# Fitting a nanobody to Nocardia NIPSNAP

The surface this nanobody covers on NIPSNAP, a protein from Nocardia, is an exposed strand edge beside a helical patch, with hydrophobic and charged side chains intermingled. The binder's CDR3 loop runs along the strand, while its framework meets the helical patch. All structures and binding outcomes here are computed, not measured.

Target sequence: MTTTVTVIDEIAVPRERVEEWSRRWRSDYLPGAGDRGMRVIRQCRGFTSADTVTLLIQWELPGIYEFYRMRAAAGADDGVSRFWQWTDSLAVARSRRVLEEVR

Starting nanobody: EVQLVESGGGLVQPGGSLRLSCAASGFTFSDYYMSWVRQAPGKGLEWIGRIDYDGDTIYNPSLKSLVTISRDNSKNTLYLQMNSLRAEDTATYYCARPELVYYNGKEYLAFDSDYWGQGTTVTVSS

Backbone model:
Amino acid sequence: MTTTVTVIDEIAVPRERVEEWSRRWRSDYLPGAGDRGMRVIRQCRGFTSADTVTLLIQWELPGIYEFYRMRAAAGADDGVSRFWQWTDSLAVARSRRVLEEVR
Amino acid sequence: EVQLVESGGGLVQPGGSLRLSCAASGFTFSDYYMSWVRQAPGKGLEWIGRIDYDGDTIYNPSLKSLVTISRDNSKNTLYLQMNSLRAEDTATYYCARPELVYYNGKEYLAFDSDYWGQGTTVTVSS
Repeated sequence: MTTTVTVIDEIAVPRERVEEWSRRWRSDYLPGAGDRGMRVIRQCRGFTSADTVTLLIQWELPGIYEFYRMRAAAGADDGVSRFWQWTDSLAVARSRRVLEEVR
Repeated sequence: EVQLVESGGGLVQPGGSLRLSCAASGFTFSDYYMSWVRQAPGKGLEWIGRIDYDGDTIYNPSLKSLVTISRDNSKNTLYLQMNSLRAEDTATYYCARPELVYYNGKEYLAFDSDYWGQGTTVTVSS
């Protein structure tokens, strides 16, 4: 029996960079993430401070094997590393959490 | 206070086997999922697997054929059996208690942990 894997990205960016980051995420990251098996479940925005917006992206993969296959494919893709390097050049902070739903 | 104390590490030859133990105290052990993680010198943490309340396990696929996690709730002890060890399995091994987190009203078990022990070192030397 497989356990669905949930991935949570939180990206804290300057308020003035939110639309730019979101546009690049949608154009440069999201299609490849989908090809690697990551499905977007939810997107939210929250304020961390007056000047900082935190973007929350919830992804799902069918199981642990698919999660590790996705990680391997992402690690072999220079476009993925360039996207996160660019993100790190403007983000205040970011994190990725890997979770399974408790039953 | 939550305490996790690993033991059983040491020097082992390639192809060998080793069983690590983790003594848990300061919480009701049987109510928690438990996990093992490791850290090779100069590397980040690598998740090995986790075990639920009833002994059901999920493993890192790259390690699945090499490891078995078990627990003895009557002894508050978590175990990691490792077989066919290789040089790349040289690491400090940590017993960990995964964090429970909430997102959008649902409860999740994080692959990360809030509590872990001091670790026990395994060296696989050829």

Numbering is sequential along each chain, not by an antibody scheme, and residues belong to the binder unless marked as the target's. Each step is compared with the reference, the best design so far, which is initially the starting nanobody. Changes carry forward only when a step becomes the reference.

## 1. D112W

Would D112W disrupt binding to the target? Yes, predicted binding is weaker. In CDR3, Asp112 forms a salt bridge with target Arg97, whereas tryptophan rests against target Val98. The bulky ring may suit this partly charged spot poorly.

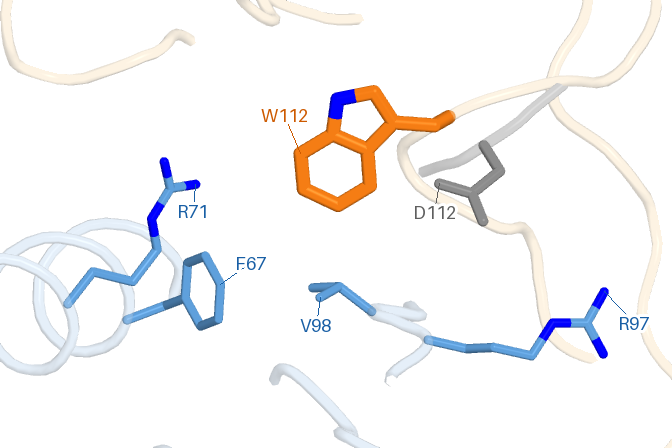
D112W near target Arg97 and Val98, with the old side chain gray, the new one orange and target residues blue. Dashes in these pictures mark polar contacts in a single prediction; some don't hold up in repeat predictions, and the text doesn't count them.

## 2. Y103L/K106I/D112Q

How does Y103L/K106I/D112Q alter the interaction? It leaves the modelled interaction about the same. Leu103 keeps the tyrosine's contact with target Ile8 but not those with target Leu56 and Leu99. Ile106 and Gln112 give up salt bridges to target Glu101 and Arg97, respectively, suggesting that neither bridge is essential.

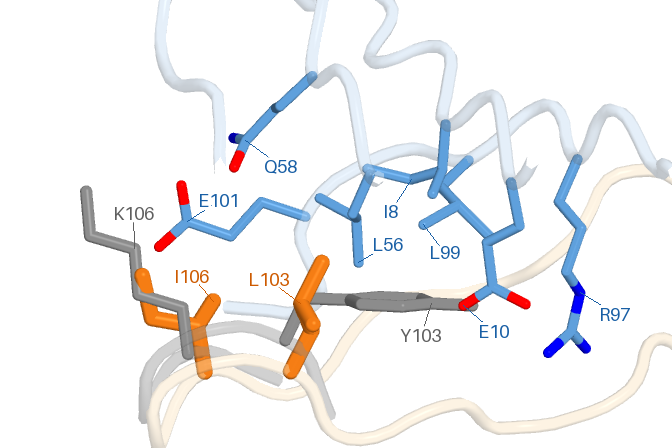
Y103L and K106I beside target Ile8, Leu56, Leu99 and Glu101.

## 3. Y59M/Y108L/L109Y

Is Y59M/Y108L/L109Y a gain in affinity? No, predicted affinity falls sharply. Leu108 lacks the tyrosine's contact with target Thr6, and Tyr109 leans onto target Val102, which Glu107 no longer touches or hydrogen-bonds. Met59 in CDR2 makes no lasting contact. Disturbed strand pairing is a plausible cause, though no change is isolated.

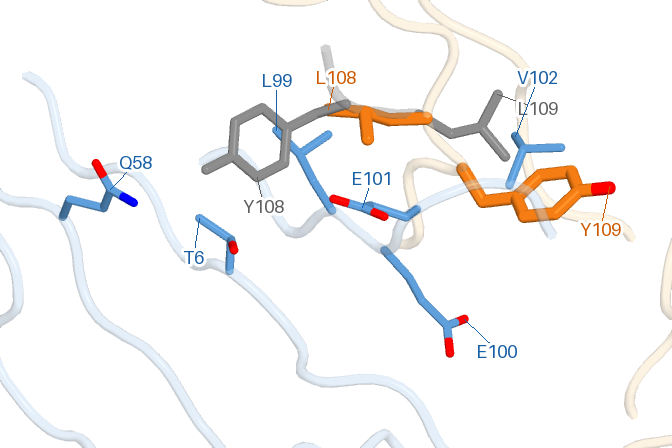
Y108L and L109Y with target Thr6 and Leu99 through Val102.

## 4. K106I/E107G/F111L/D112H

Is binding up, down or flat after K106I/E107G/F111L/D112H? Far down, in the prediction. The original residues supply salt bridges to target Glu101 and Arg97 and backbone hydrogen bonds to target Val102 and Val98. The variant cannot be placed reliably, so its contacts are unknown. A flexible glycine and the loss of the Phe111 ring might loosen CDR3.

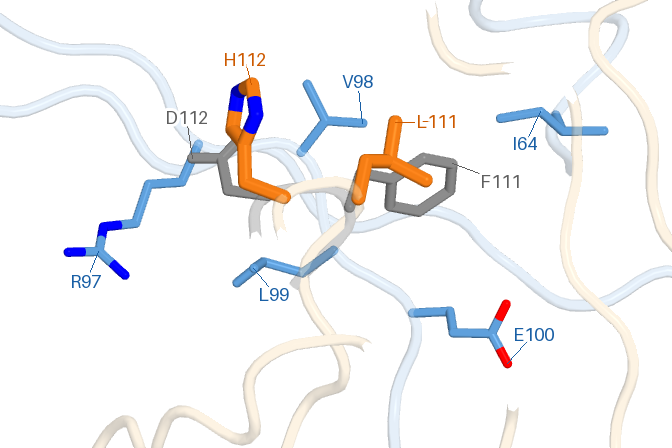
F111L and D112H with target Ile64, Arg97 and Val98.

## 5. N104D/A110E/F111L

Does N104D/A110E/F111L make the association less stable? Yes, the modelled association is less stable. Asp104 loses contact with target Arg42, and Leu111 misses target Leu99, which phenylalanine reaches. Glu110 takes over the salt bridge to target Arg97, while Asp112 turns to target Arg71. The new charge pairs apparently do not offset the lost packing.

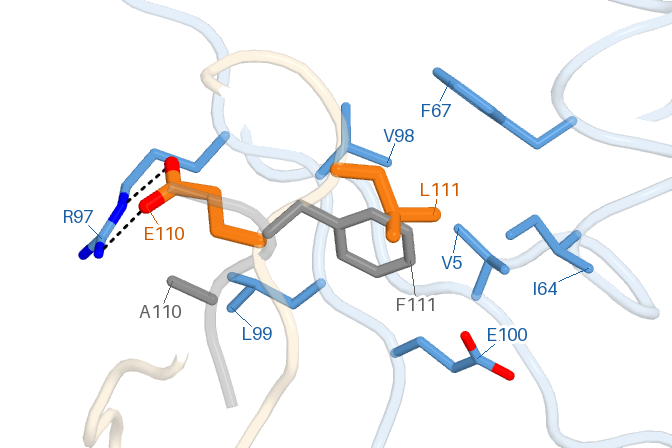
F111L and A110E near target Ile64, Arg97 and Leu99.

## 6. N104Q/K106H/Y108W/F111E

Would N104Q/K106H/Y108W/F111E disrupt binding? Yes, severe disruption is predicted. Trp108 keeps the tyrosine's contacts, but Gln104 only grazes target Arg42 and His106 drops the salt bridge to target Glu101. Glu111 puts a negative charge against hydrophobic target Ile64 and Val98 and close to target Glu100. That mismatch is a likely contributor, although it is not tested alone.

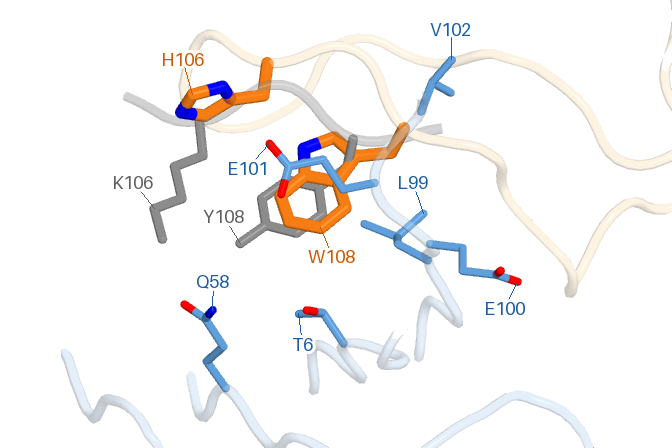
Y108W and K106H beside target Thr6, Leu99 and Glu101.

## 7. F111Y

How does F111Y alter the interaction? The predicted interaction is enhanced, and this design becomes the reference. The ring still lies against target Ile64 and Val98, and although contact with target Leu99 fades, Tyr111 gains a hydrogen bond to target Glu100. Its hydroxyl probably gives that acid a partner while the ring serves the hydrophobic neighbors.

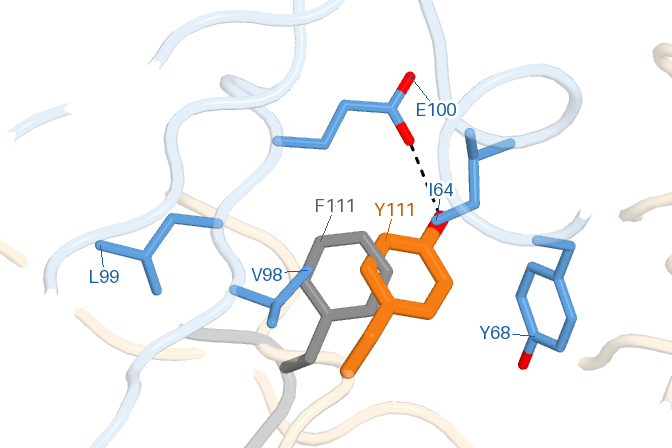
F111Y among target Ile64, Val98 and Glu100.

## 8. Y33W/Y53W/E107Q/A110G

Does Y33W/Y53W/E107Q/A110G bring a gain in affinity? No, it reduces predicted affinity. Trp33 in CDR1 and Gln107 preserve contact with target Val102, Trp53 in CDR2 stays off the target, and Gly110, like alanine, only brushes the strand. Ile58 loses contact with target Thr2, but these small shifts do not clearly explain the decline.

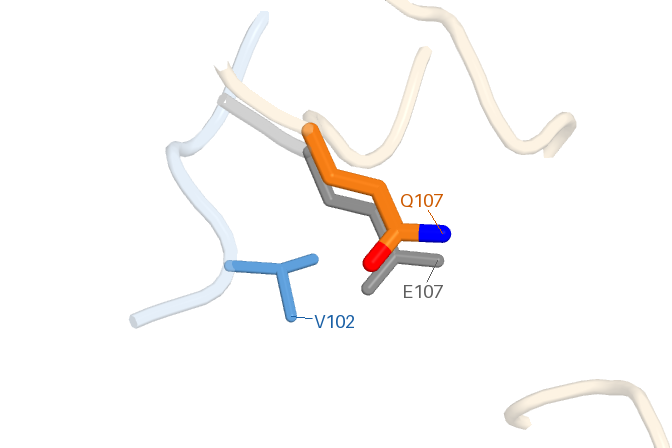
E107Q next to target Val102.

## 9. I58L/S113K/D114A

Up, down or flat: where does binding go after I58L/S113K/D114A? Up, by prediction, making this the new reference. Leu58 in CDR2 only skims target Thr2, Lys113 only skims target Arg97, and Ala114 has no stable contact. Elsewhere, Glu107 gains packing and a backbone hydrogen bond with target Arg103, and Lys106 settles against target Glu101. The benefit may be indirect and cannot be assigned to one change.

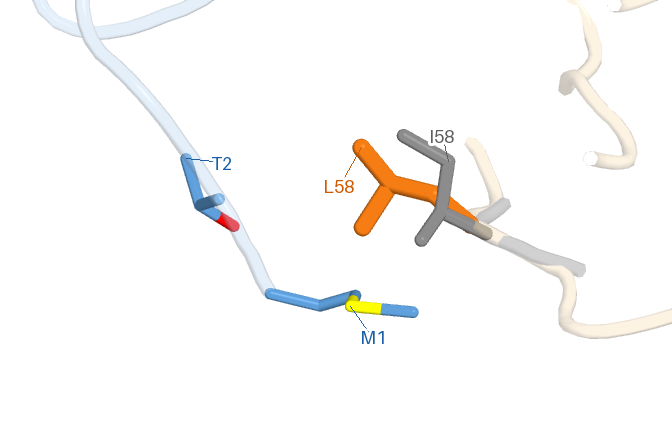
I58L near target Met1 and Thr2.

## 10. E107K/L109R/D112Y/K113Y

Does E107K/L109R/D112Y/K113Y destabilize the association? Yes, computed stability drops steeply, and no dependable binding arrangement emerges. In the reference, Glu107 and Asp112 form salt bridges with target Arg103 and Arg97, and Leu109 touches target Val102. Removing both acids while adding positive charges at 107 and 109 may repel this arginine-bearing stretch.

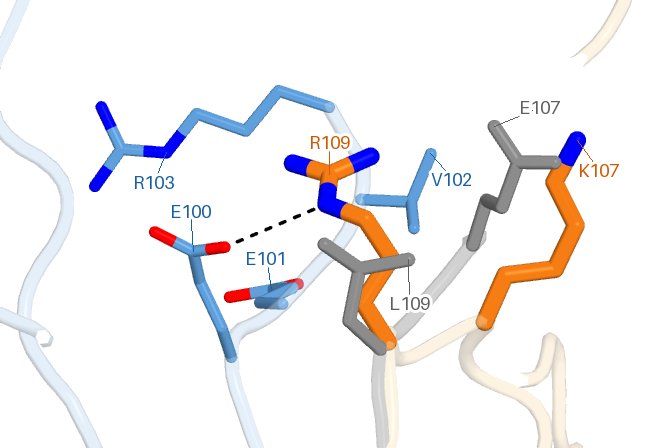
L109R and E107K along target Glu100 through Arg103.

## 11. E99D/L100I/K113M

Would E99D/L100I/K113M disrupt binding? Yes, binding is expected to weaken. CDR3 positions 99 and 100 make no lasting target contact before or after, and Met113, like lysine, only grazes target Arg97. Glu107 loses its backbone hydrogen bond to target Arg103, which hints at an effect through loop shape.

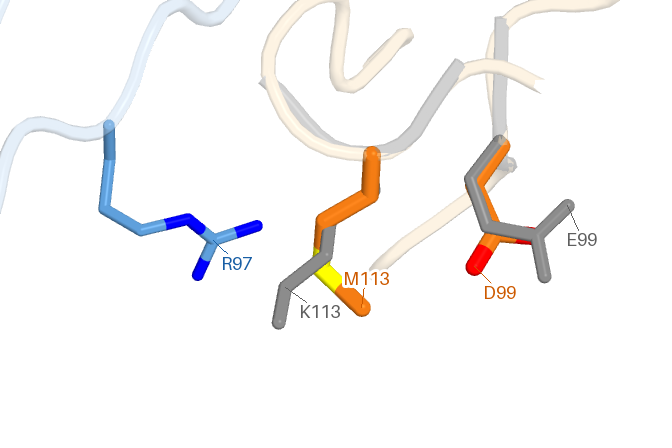
K113M and E99D with target Arg97.

## 12. Y108D

What does Y108D do to the interaction? The predicted interaction is greatly diminished. Tyr108 lies across target Glu100 and Glu101, whereas aspartate touches target Leu99 and Glu100. Glu107 also loses its hold on target Arg103. A short acid probably covers this surface poorly and sits uneasily beside the glutamates.

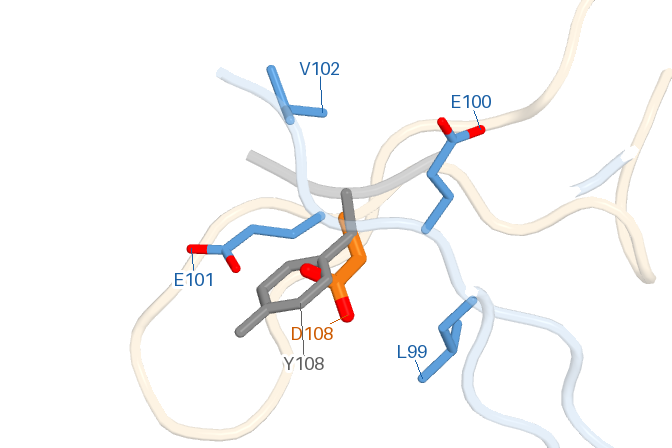
Y108D beside target Leu99, Glu100 and Glu101.

## 13. Y33H/R50K/D54N/L58T

Is Y33H/R50K/D54N/L58T a gain in affinity? No, computed affinity is essentially unchanged. His33 still meets target Val102, and Lys50 in CDR2 preserves the salt bridge to target Glu100. Asn54 and Thr58 shed only faint contacts, so the main roles of these positions seem intact.

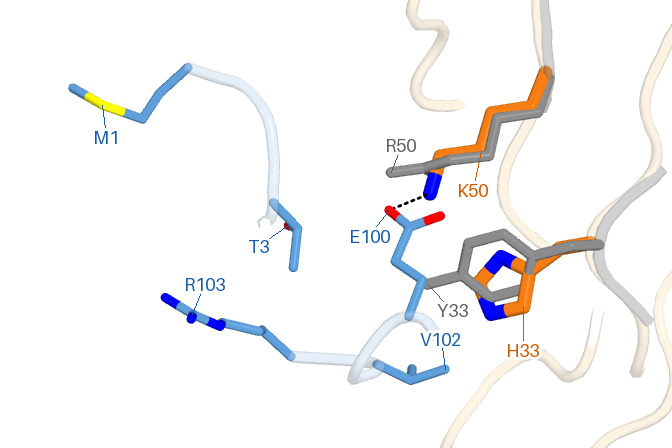
R50K and Y33H near target Glu100 and Val102.

## 14. E99P/L100I/E107L

Is binding up, down or flat after E99P/L100I/E107L? Flat, in the model. Pro99 and Ile100 stay off the target. Leu107 gives up the glutamate's contacts with target Arg103 but retains the backbone hydrogen bond to target Val102. Tyr103 gains contact with target Ile8 and Leu99, perhaps compensating.

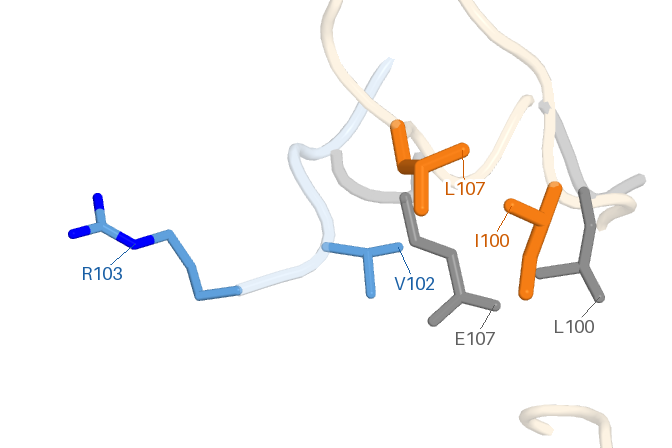
E107L and L100I with target Val102 and Arg103.

## 15. E99D/Y108L/K113M

Does E99D/Y108L/K113M make the association less stable? Yes, lower stability is predicted. Leu108 keeps contact with target Glu100 and Glu101 and adds target Leu99, while Asp99 and Met113 remain peripheral. The contacts do not explain the loss. E99D and K113M also appear in step 11, so leucine cannot take the blame alone.

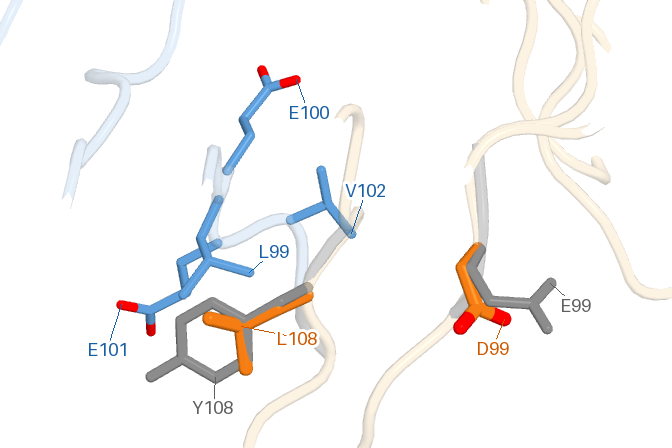
Y108L and E99D with target Leu99 through Val102.

## 16. E107L

Would E107L alone disrupt binding? No, predicted binding looks undisturbed. The salt bridge and other contacts with target Arg103 disappear, but leucine still rests on target Val102 and pairs with its backbone. As in step 14, Tyr103 gains hydrophobic contacts. The negative charge at 107 appears dispensable.

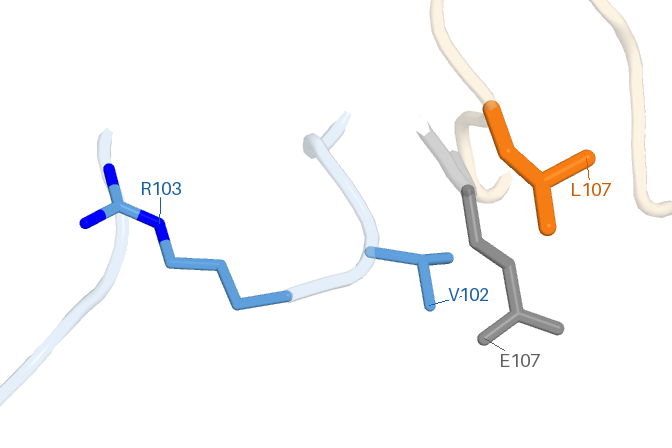
E107L beside target Val102 and Arg103.

## 17. Y111L

How does Y111L alter the interaction? The modelled interaction is much diminished. Leucine keeps the backbone bond to target Val98 and the surrounding contacts, even reaching target Val5, but loses the hydrogen bond to target Glu100. Glu107 also lets go of target Arg103. Together with step 7, this suggests that the site favors a hydroxyl-bearing ring over hydrophobicity alone.

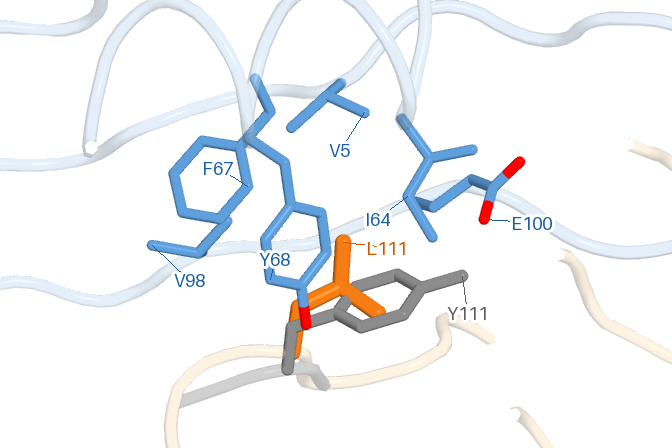
Y111L among target Val5, Ile64, Val98 and Glu100.

## 18. Y33V/Y111I/D112W

Does Y33V/Y111I/D112W raise affinity? No, expected affinity is far lower, and the binder's placement is too uncertain to read contacts. The changes remove a ring beside target Val102, the hydroxyl bonded to target Glu100 and the acid paired with target Arg97. Steps 1 and 17 make positions 112 and 111 the likeliest causes.

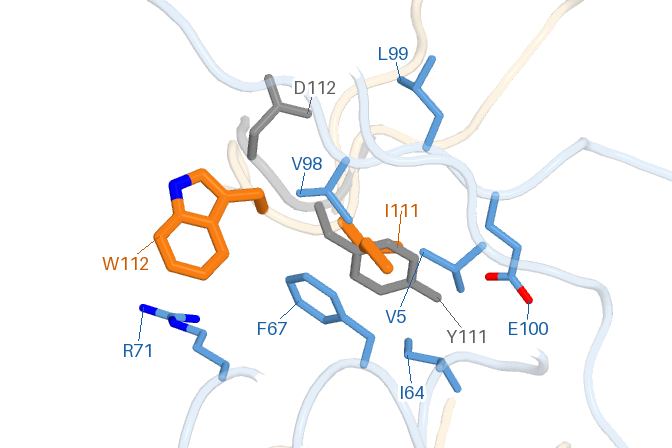
Y111I and D112W with target Ile64, Arg71, Val98 and Glu100.

## 19. P98I/E99P/N104R/E107L

Up, down or flat: where does binding go after P98I/E99P/N104R/E107L? Predicted binding goes up, and this design becomes the reference. Ile98 and Pro99 make no lasting target contact, Leu107 holds target Val102 while releasing target Arg103, and Arg104 approaches the like-charged target Arg42. Tyr103 gains contact with target Ile8 and Leu99, but it also does so in the neutral steps 14 and 16. The contacts therefore leave the gain unexplained, and altered loop shape is one possibility.

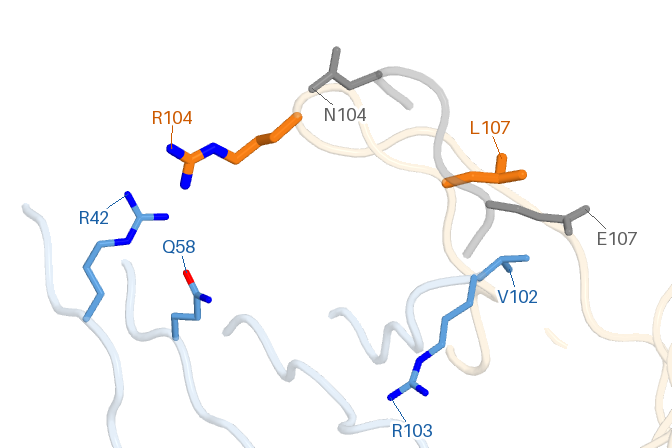
E107L and N104R near target Arg42, Val102 and Arg103.

## The resulting design

The best design is that of step 19, which is predicted to bind far better than the start and has a confidently modelled interface. It combines F111Y, I58L/S113K/D114A and P98I/E99P/N104R/E107L.

Final nanobody: EVQLVESGGGLVQPGGSLRLSCAASGFTFSDYYMSWVRQAPGKGLEWIGRIDYDGDTLYNPSLKSLVTISRDNSKNTLYLQMNSLRAEDTATYYCARIPLVYYRGKLYLAYDKAYWGQGTTVTVSS

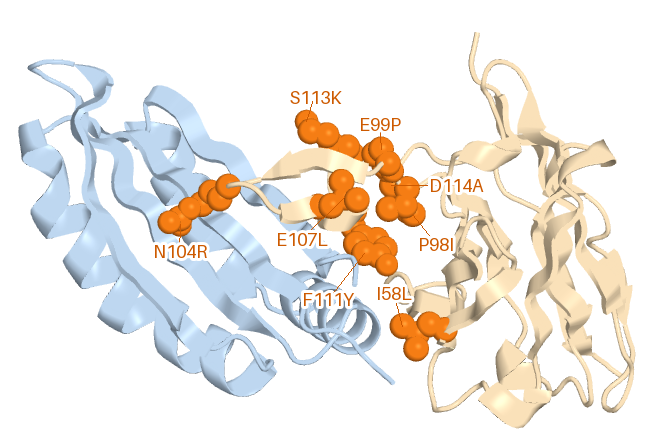
The whole final complex, with the target pale blue, the binder pale orange and side chains that differ from the start as orange spheres.

## What this target wants

The predictions favor a CDR3 whose backbone at positions 107, 109 and 111 pairs with target Val102, Glu100 and Val98. The clearest side-chain preferences are tyrosine at 111, joining hydrophobic packing to a hydrogen bond with target Glu100, and tyrosine at 108, covering target Leu99 through Glu101. Aspartate suits position 112 beside target Arg97, while position 107 accepts glutamate or leucine.

Around this core, Tyr103 covers target Ile8 and Leu99, and either arginine or lysine at 50 pairs with target Glu100. Framework Val37, Leu45, Trp47, Asn60 and Pro61 meet the helical patch of target Ile64, Tyr65 and Tyr68, though no step tests them.

The predictions disfavor aspartate at 108, leucine at 111 and tryptophan at 112. Combinations that replace Leu109 or put a nonaromatic residue at 111 also fare poorly. Positions with little target contact still deserve care, since changes there accompany both gains and losses in predicted binding.